Nanobody mutations at the helical face of an Hpt domain

A histidine marked the site studied here, on a helical face of an Hpt domain-containing protein from an unclassified Roseinatronobacter. Hpt domains are known for relaying phosphoryl groups through a conserved histidine. All structures were modelled, and every effect came from a calculation on the predicted interface, with no experiment to confirm it.

Target sequence: MTSEVLDHETLAALLEAGGIEIAAALAEQLTNDFTRIHDSADAQISRLDLGEKPDFKAIHMIAHEMKGLALTIGAHKLADVSLRAEVLARDKDGEALASHLPEFTALCDRVRDALEQSIESLIT

Starting nanobody: QVQLQESGGGLVQAGGSLRLSCAASERISSLGTMGWFRQAPGREREFLAQINLNIGFPYYAESVKDRTTISRDNAKNTVYLEMNNLNADDTGIYFCAASRAFVNFEYFDPHYWGQGTQVTVSS

Co-folded model of the target and the binder:
Amino acid sequence: MTSEVLDHETLAALLEAGGIEIAAALAEQLTNDFTRIHDSADAQISRLDLGEKPDFKAIHMIAHEMKGLALTIGAHKLADVSLRAEVLARDKDGEALASHLPEFTALCDRVRDALEQSIESLIT
Amino acid sequence: QVQLQESGGGLVQAGGSLRLSCAASERISSLGTMGWFRQAPGREREFLAQINLNIGFPYYAESVKDRTTISRDNAKNTVYLEMNNLNADDTGIYFCAASRAFVNFEYFDPHYWGQGTQVTVSS
């Protein structure tokens, strides 16, 4: 079963590799990692909403890290959107980055929901 | 910023073994993943092994998994790579790498890299 934003089979293969006890621990770790990175991105977006200058170094690191996690869990659209954010931050393109971040945030929310649903179906 | 320092490289006889160490500037229990790559002259960097630092579970590249072990020592803040039955194709620079999240290094370039350590296998 594959959702539009998360390849369930990729996540299932990852979680099943070490057996049920490893799967539960890994699922918790992936959720915590996703939440940490997502919260970091939201904090940067909040700074921009308050009129602060983009912290390009921080955004670059956040986008790079989310791209890696997205590829690992099978969230290919999020990986693509993260790569774009990474490039825009590297190039210090503040206007394009600010225009891109709403799409990034919306996709993060959708992937979070899909990840929770997939984990529940695989582990519960 | 995580800093990584490799050690244990050098000259090794064909058929022999290597044991590399990577010391991290932070406690490795606070990182998600550490792993090893190598780069032979004129070739692309090649993933070898990684270890999930929360649960201790290792992952290996298929080409080397039969002769490779990755392990950790939390007390020494260090990750190890052991590889047996070396041959000339194993010559190259071996890099330690890390990420704060658990990620699959076969698809994702780690953010943190060591400077690398040279391993030369004599025939």

Both chains were numbered sequentially, without an antibody numbering scheme. Initially, the binder's CDR2 lay along target G18, I22, A25 and Q29, while CDR3 stretched from target L26 and D33 across G68 and T72 to the histidine, H64. Each mutant was made from the best design so far, the incumbent, and compared with it.

The first mutant combined I55Y and Y59F in CDR2, where I55 had rested against target I22 and A25, and Y59 had grazed target L26. The pair was predicted to be damaging. No reliable binding mode emerged. A tyrosine may have been too large for the isoleucine's place, but the two mutations were not separated.

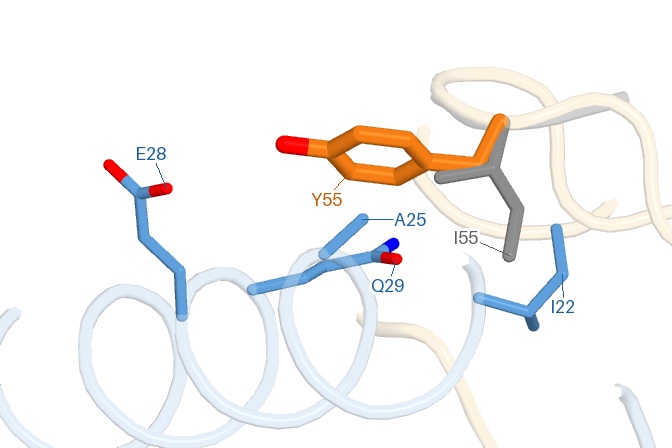
I55Y laid onto the earlier design's pose near target I22, A25, E28 and Q29, with the old side chain gray, the new one orange and target residues blue. The close-ups each come from a single predicted structure, whose polar contacts are dashed; the description keeps to bonds found in a majority of the models.

F102W enlarged a CDR3 residue whose ring had touched target L26 and T72 and whose backbone had hydrogen-bonded to target D33. It was expected to hurt. The mutant could not be placed with confidence, possibly because the indole outgrew a space that suited a phenyl ring.

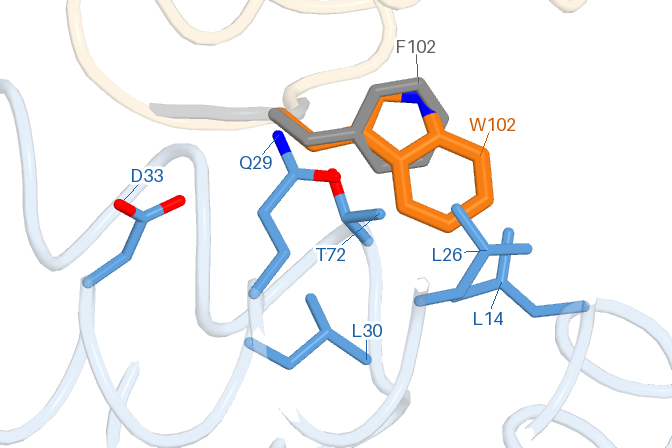
F102W with target L14, L26, Q29, L30, D33 and T72.

F108M and P110Y came together in CDR3. F108 had covered target H64, K67 and G68, and P110 had only brushed H64. The result was computed to be unfavorable, and the pose was uncertain. Losing either the flat ring or the proline's constraint on the loop could have been responsible.

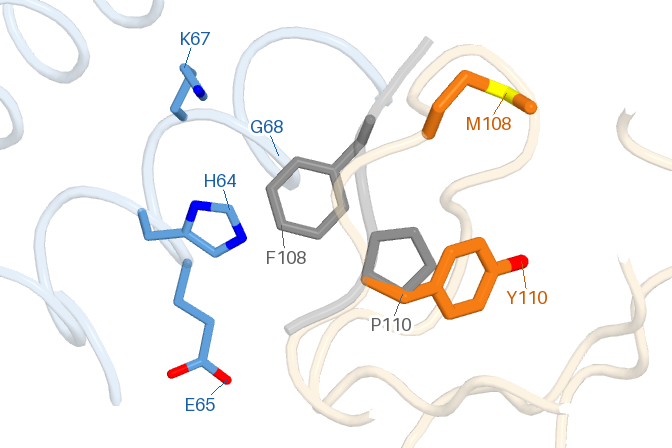
F108M and P110Y laid onto the earlier pose beside target H64, E65, K67 and G68.

I55N and P110A replaced the isoleucine next to target I22 and A25 and the proline at the edge of target H64. This mutant was expected to hurt and had no dependable pose. A polar amide probably suited the nonpolar patch poorly, although alanine may also have loosened CDR3.

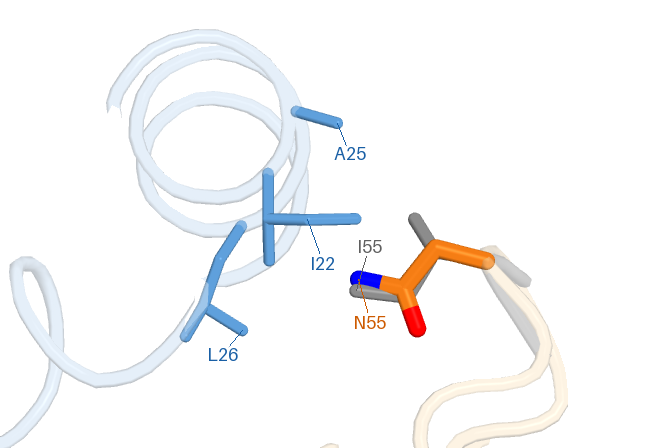
I55N laid onto the earlier pose near target I22, A25 and L26.

D109S altered a CDR3 residue that had hydrogen-bonded to target H64 through its backbone. The mutation was predicted to be damaging, and the complex was unresolved. Serine can make the same backbone bond, so the contacts did not explain the result.

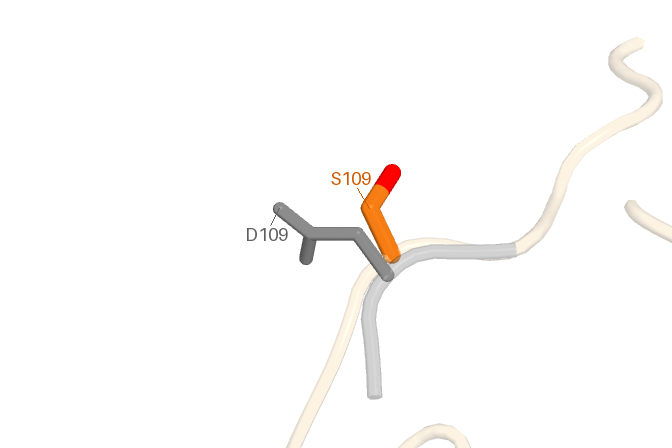
D109S, with no target residue near enough to be drawn.

F57V, Y59D and A101Y spanned both loops. F57 had lain against target G18 and I22, Y59 had skimmed target L26, and A101 had touched target D33. The combination was computed to be unfavorable. It gave no trustworthy pose, and although stripping aromatic surface from CDR2 was a plausible cause, no mutation could be singled out.

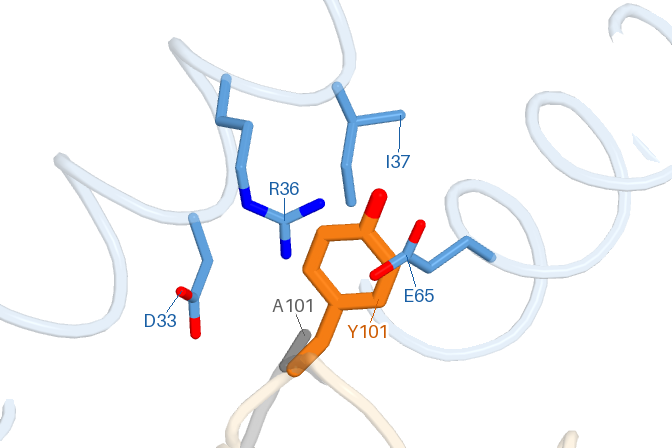
A101Y laid onto the earlier pose among target D33, R36, I37 and E65.

V103A, F108L and D109S changed the valine over target G68, the ring over target H64, K67 and G68, and the aspartate whose backbone met H64. Together they were expected to hurt. The binder's placement was again doubtful. D109S had been unfavorable alone, so little could be inferred about the two smaller hydrophobic residues.

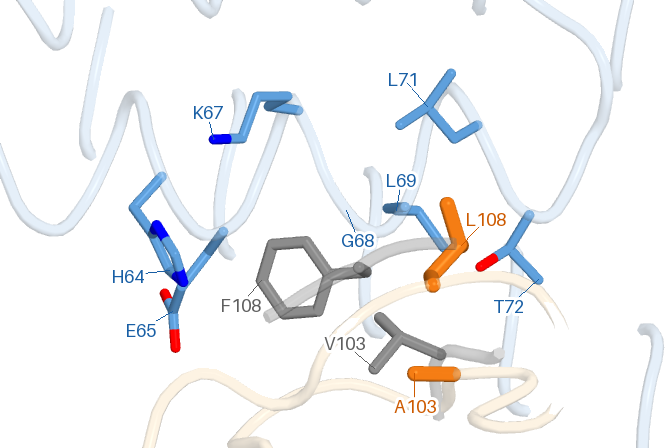
F108L and V103A with target H64, E65, K67, G68, L69, L71 and T72.

A101N and F102T put polar side chains where A101 had met target D33 and F102 had reached target L26 and T72. The prediction was that they were damaging, and no clear pose formed. Removing the phenyl ring may have left a nonpolar surface unfilled, though the asparagine could have contributed.

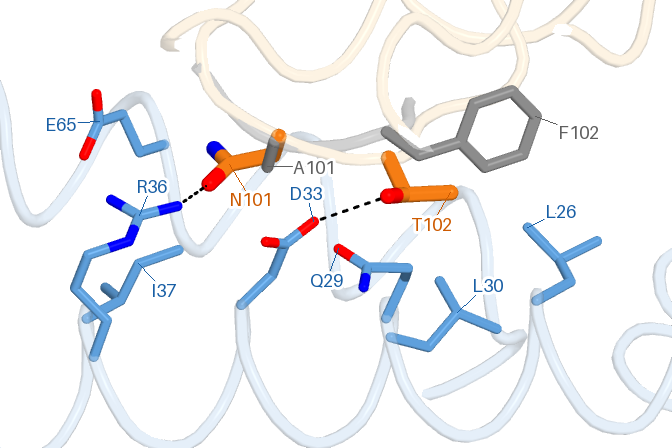
F102T and A101N with target L26, Q29, L30, D33, R36, I37 and E65.

A101V enlarged the alanine beside target D33. It was computed to be highly favorable, and this mutant replaced the starting design as the incumbent. Valine kept the D33 contact and reached target I37, probably adding useful hydrophobic burial. Binder F108 meanwhile left target H64, K67 and G68, suggesting that those contacts were dispensable in this background.

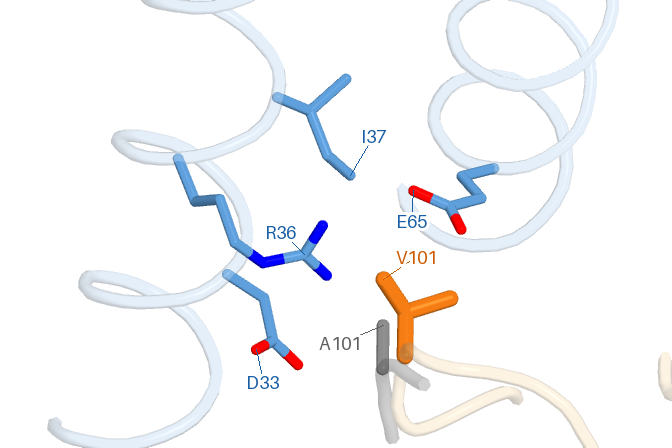
A101V with target D33, R36, I37 and E65.

G32K added a charge in CDR1, where the glycine had scarcely reached target Q29. It was expected to hurt. The lysine formed a salt bridge with target D33 but also approached the like-charged R36. Binder I55, F57 and F102 gained contacts with target L26, A17 and L14, respectively, while binder N54 lost its packing against Q29. Repulsion, or the loss of glycine's flexibility, may have outweighed the gains.

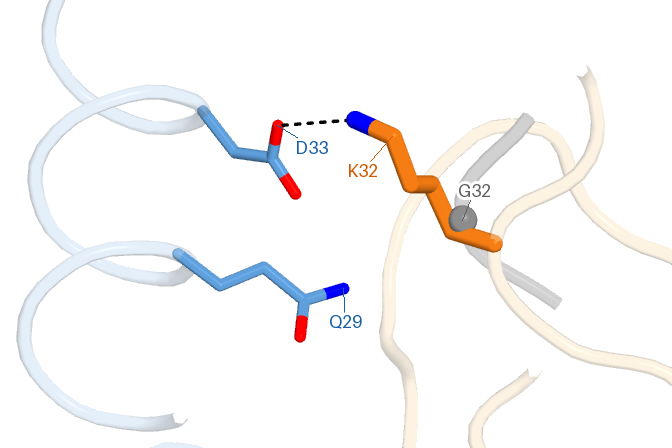
G32K with target Q29 and D33.

V101Y and Y107M replaced the valine against target D33 and I37 and a CDR3 tyrosine with no steady partner. The pair was predicted to be tolerated, with about the same outcome, and the incumbent stayed. Y101 kept the valine's contacts and added target E65, while M107 met target L71. Binder F57 reached target A17, and binder F108 returned to target H64 and K67. Position 101 evidently had room for a ring, but the extra contacts brought no net benefit.

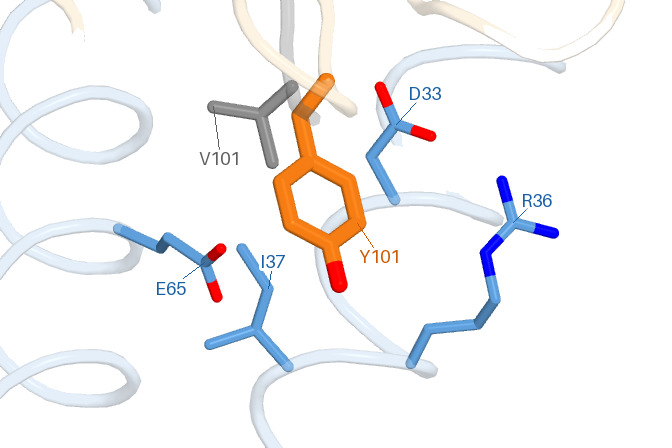
V101Y with target D33, R36, I37 and E65.

V103L and H111D changed the valine on target G68 and the CDR3 histidine against target M61 and H64. This mutant was computed to be strongly unfavorable. Leucine still touched G68. The aspartate hydrogen-bonded to H64, but lost the packing and sat near the negative charge of target E65. That exchange was a likely cost, although the larger leucine could not be excluded.

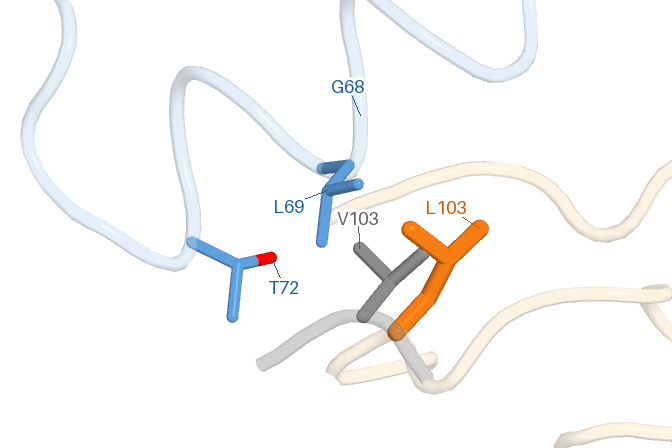
V103L with target G68, L69 and T72.

V101A and H111Y shortened the valine touching target D33 and I37 and replaced the histidine against target M61 and H64. The pair was predicted to be advantageous, and the mutant became the incumbent. A101 gave up I37, whereas Y111 kept M61 and H64 and both touched and hydrogen-bonded to target H60. Binder Y107 gained target T72, and binder F57 left target G18. This design differed from the start only by H111Y, which isolated the tyrosine as beneficial, probably through its longer reach and its hydroxyl.

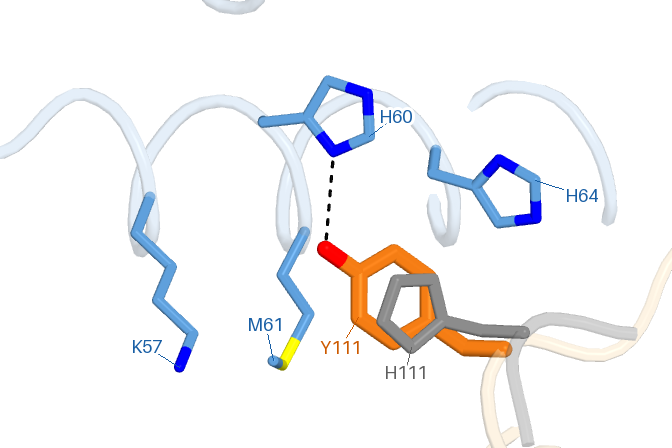
H111Y with target K57, H60, M61 and H64.

G32P and Y111L replaced the glycine at the fringe of target Q29 and the tyrosine spanning target H60, M61 and H64. They were expected to hurt substantially. Proline only brushed target Q29 and D33, and leucine kept M61 and H64 but lost H60. Binder Y107 and D109 lost packing against target T72 and H64, respectively, though CDR2 gained contacts with target G18 and I22. The result fitted a preference for tyrosine at 111, but proline might also have strained CDR1.

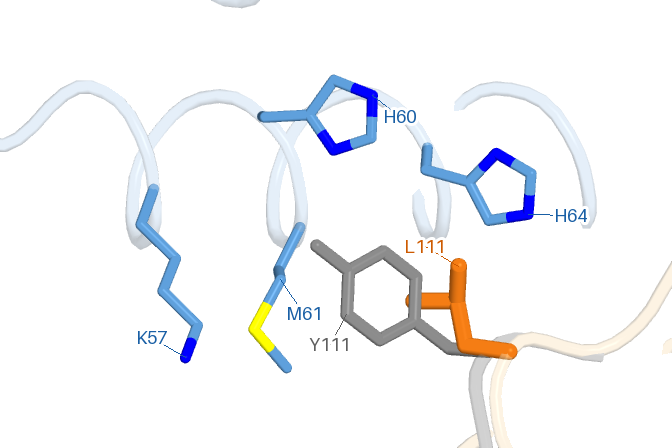
Y111L with target K57, H60, M61 and H64.

F57L, P58T and A101V were combined. F57 by then only grazed target I22, P58 had no steady contact, and A101 touched target D33. The mutant was computed to be favorable and became the incumbent. L57 settled against I22, T58 found no steady partner, and V101 reached target I37 and L69 as well as D33. Binder N54 gained a hydrogen bond to target Q29, binder I55 met target L26, and the backbone of binder R100 bonded to target E65, while binder D109 lost packing against target H64. The earlier result for A101V made valine a likely contributor, but the individual shares were unknown.

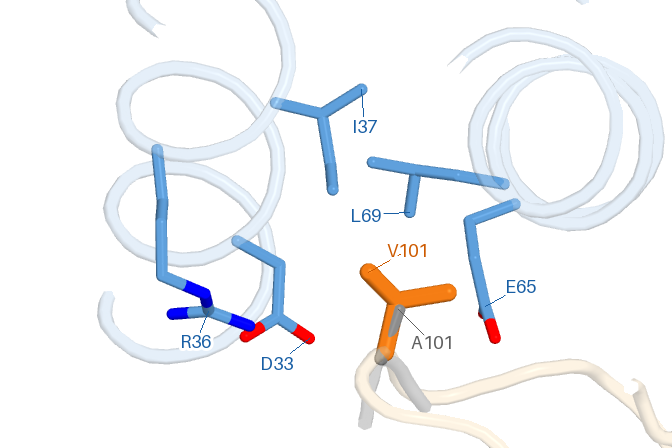
A101V with target D33, R36, I37, E65 and L69.

That mutant was the best design overall, carrying F57L, P58T, A101V and H111Y. Its modelled interface was confident and was computed to be far more favorable than that of the start.

Final nanobody: QVQLQESGGGLVQAGGSLRLSCAASERISSLGTMGWFRQAPGREREFLAQINLNIGLTYYAESVKDRTTISRDNAKNTVYLEMNNLNADDTGIYFCAASRVFVNFEYFDPYYWGQGTQVTVSS

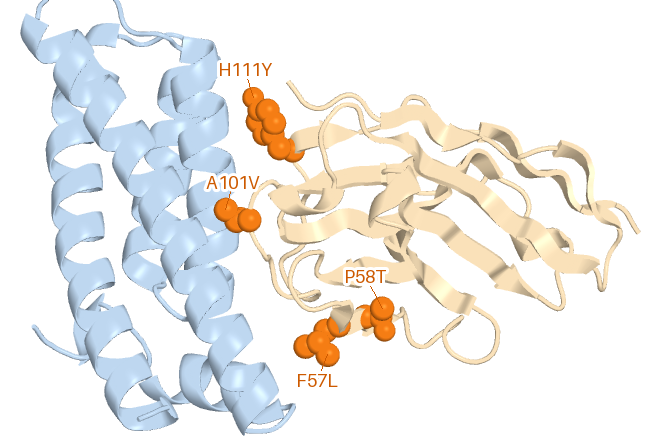
The whole final complex, with the target pale blue, the binder pale orange and side chains that differ from the start as orange spheres.

The predictions favored an interface carried mainly by CDR3. The best-supported choices were valine at binder position 101, against target D33, I37 and L69, and tyrosine at 111, across target H60, M61 and H64. Phenylalanine was preferred at 102, next to target L26 and T72, and aspartate at 109. Binder V103 covered target G68, Y107 lay against target L71 and T72, and the backbones of R100, F102, N104 and D109 supplied hydrogen bonds. In CDR2, the favored design set aliphatic I55 and L57 against target I22, A25 and L26, and the amides of N52 and N54 against target Q29.

The predictions argued against tryptophan at binder position 102, serine at 109 and lysine at 32, near target R36. With less certainty, because they came in combination, they also disfavored tyrosine or asparagine at 55, threonine at 102, proline at 32, and aspartate or leucine at 111.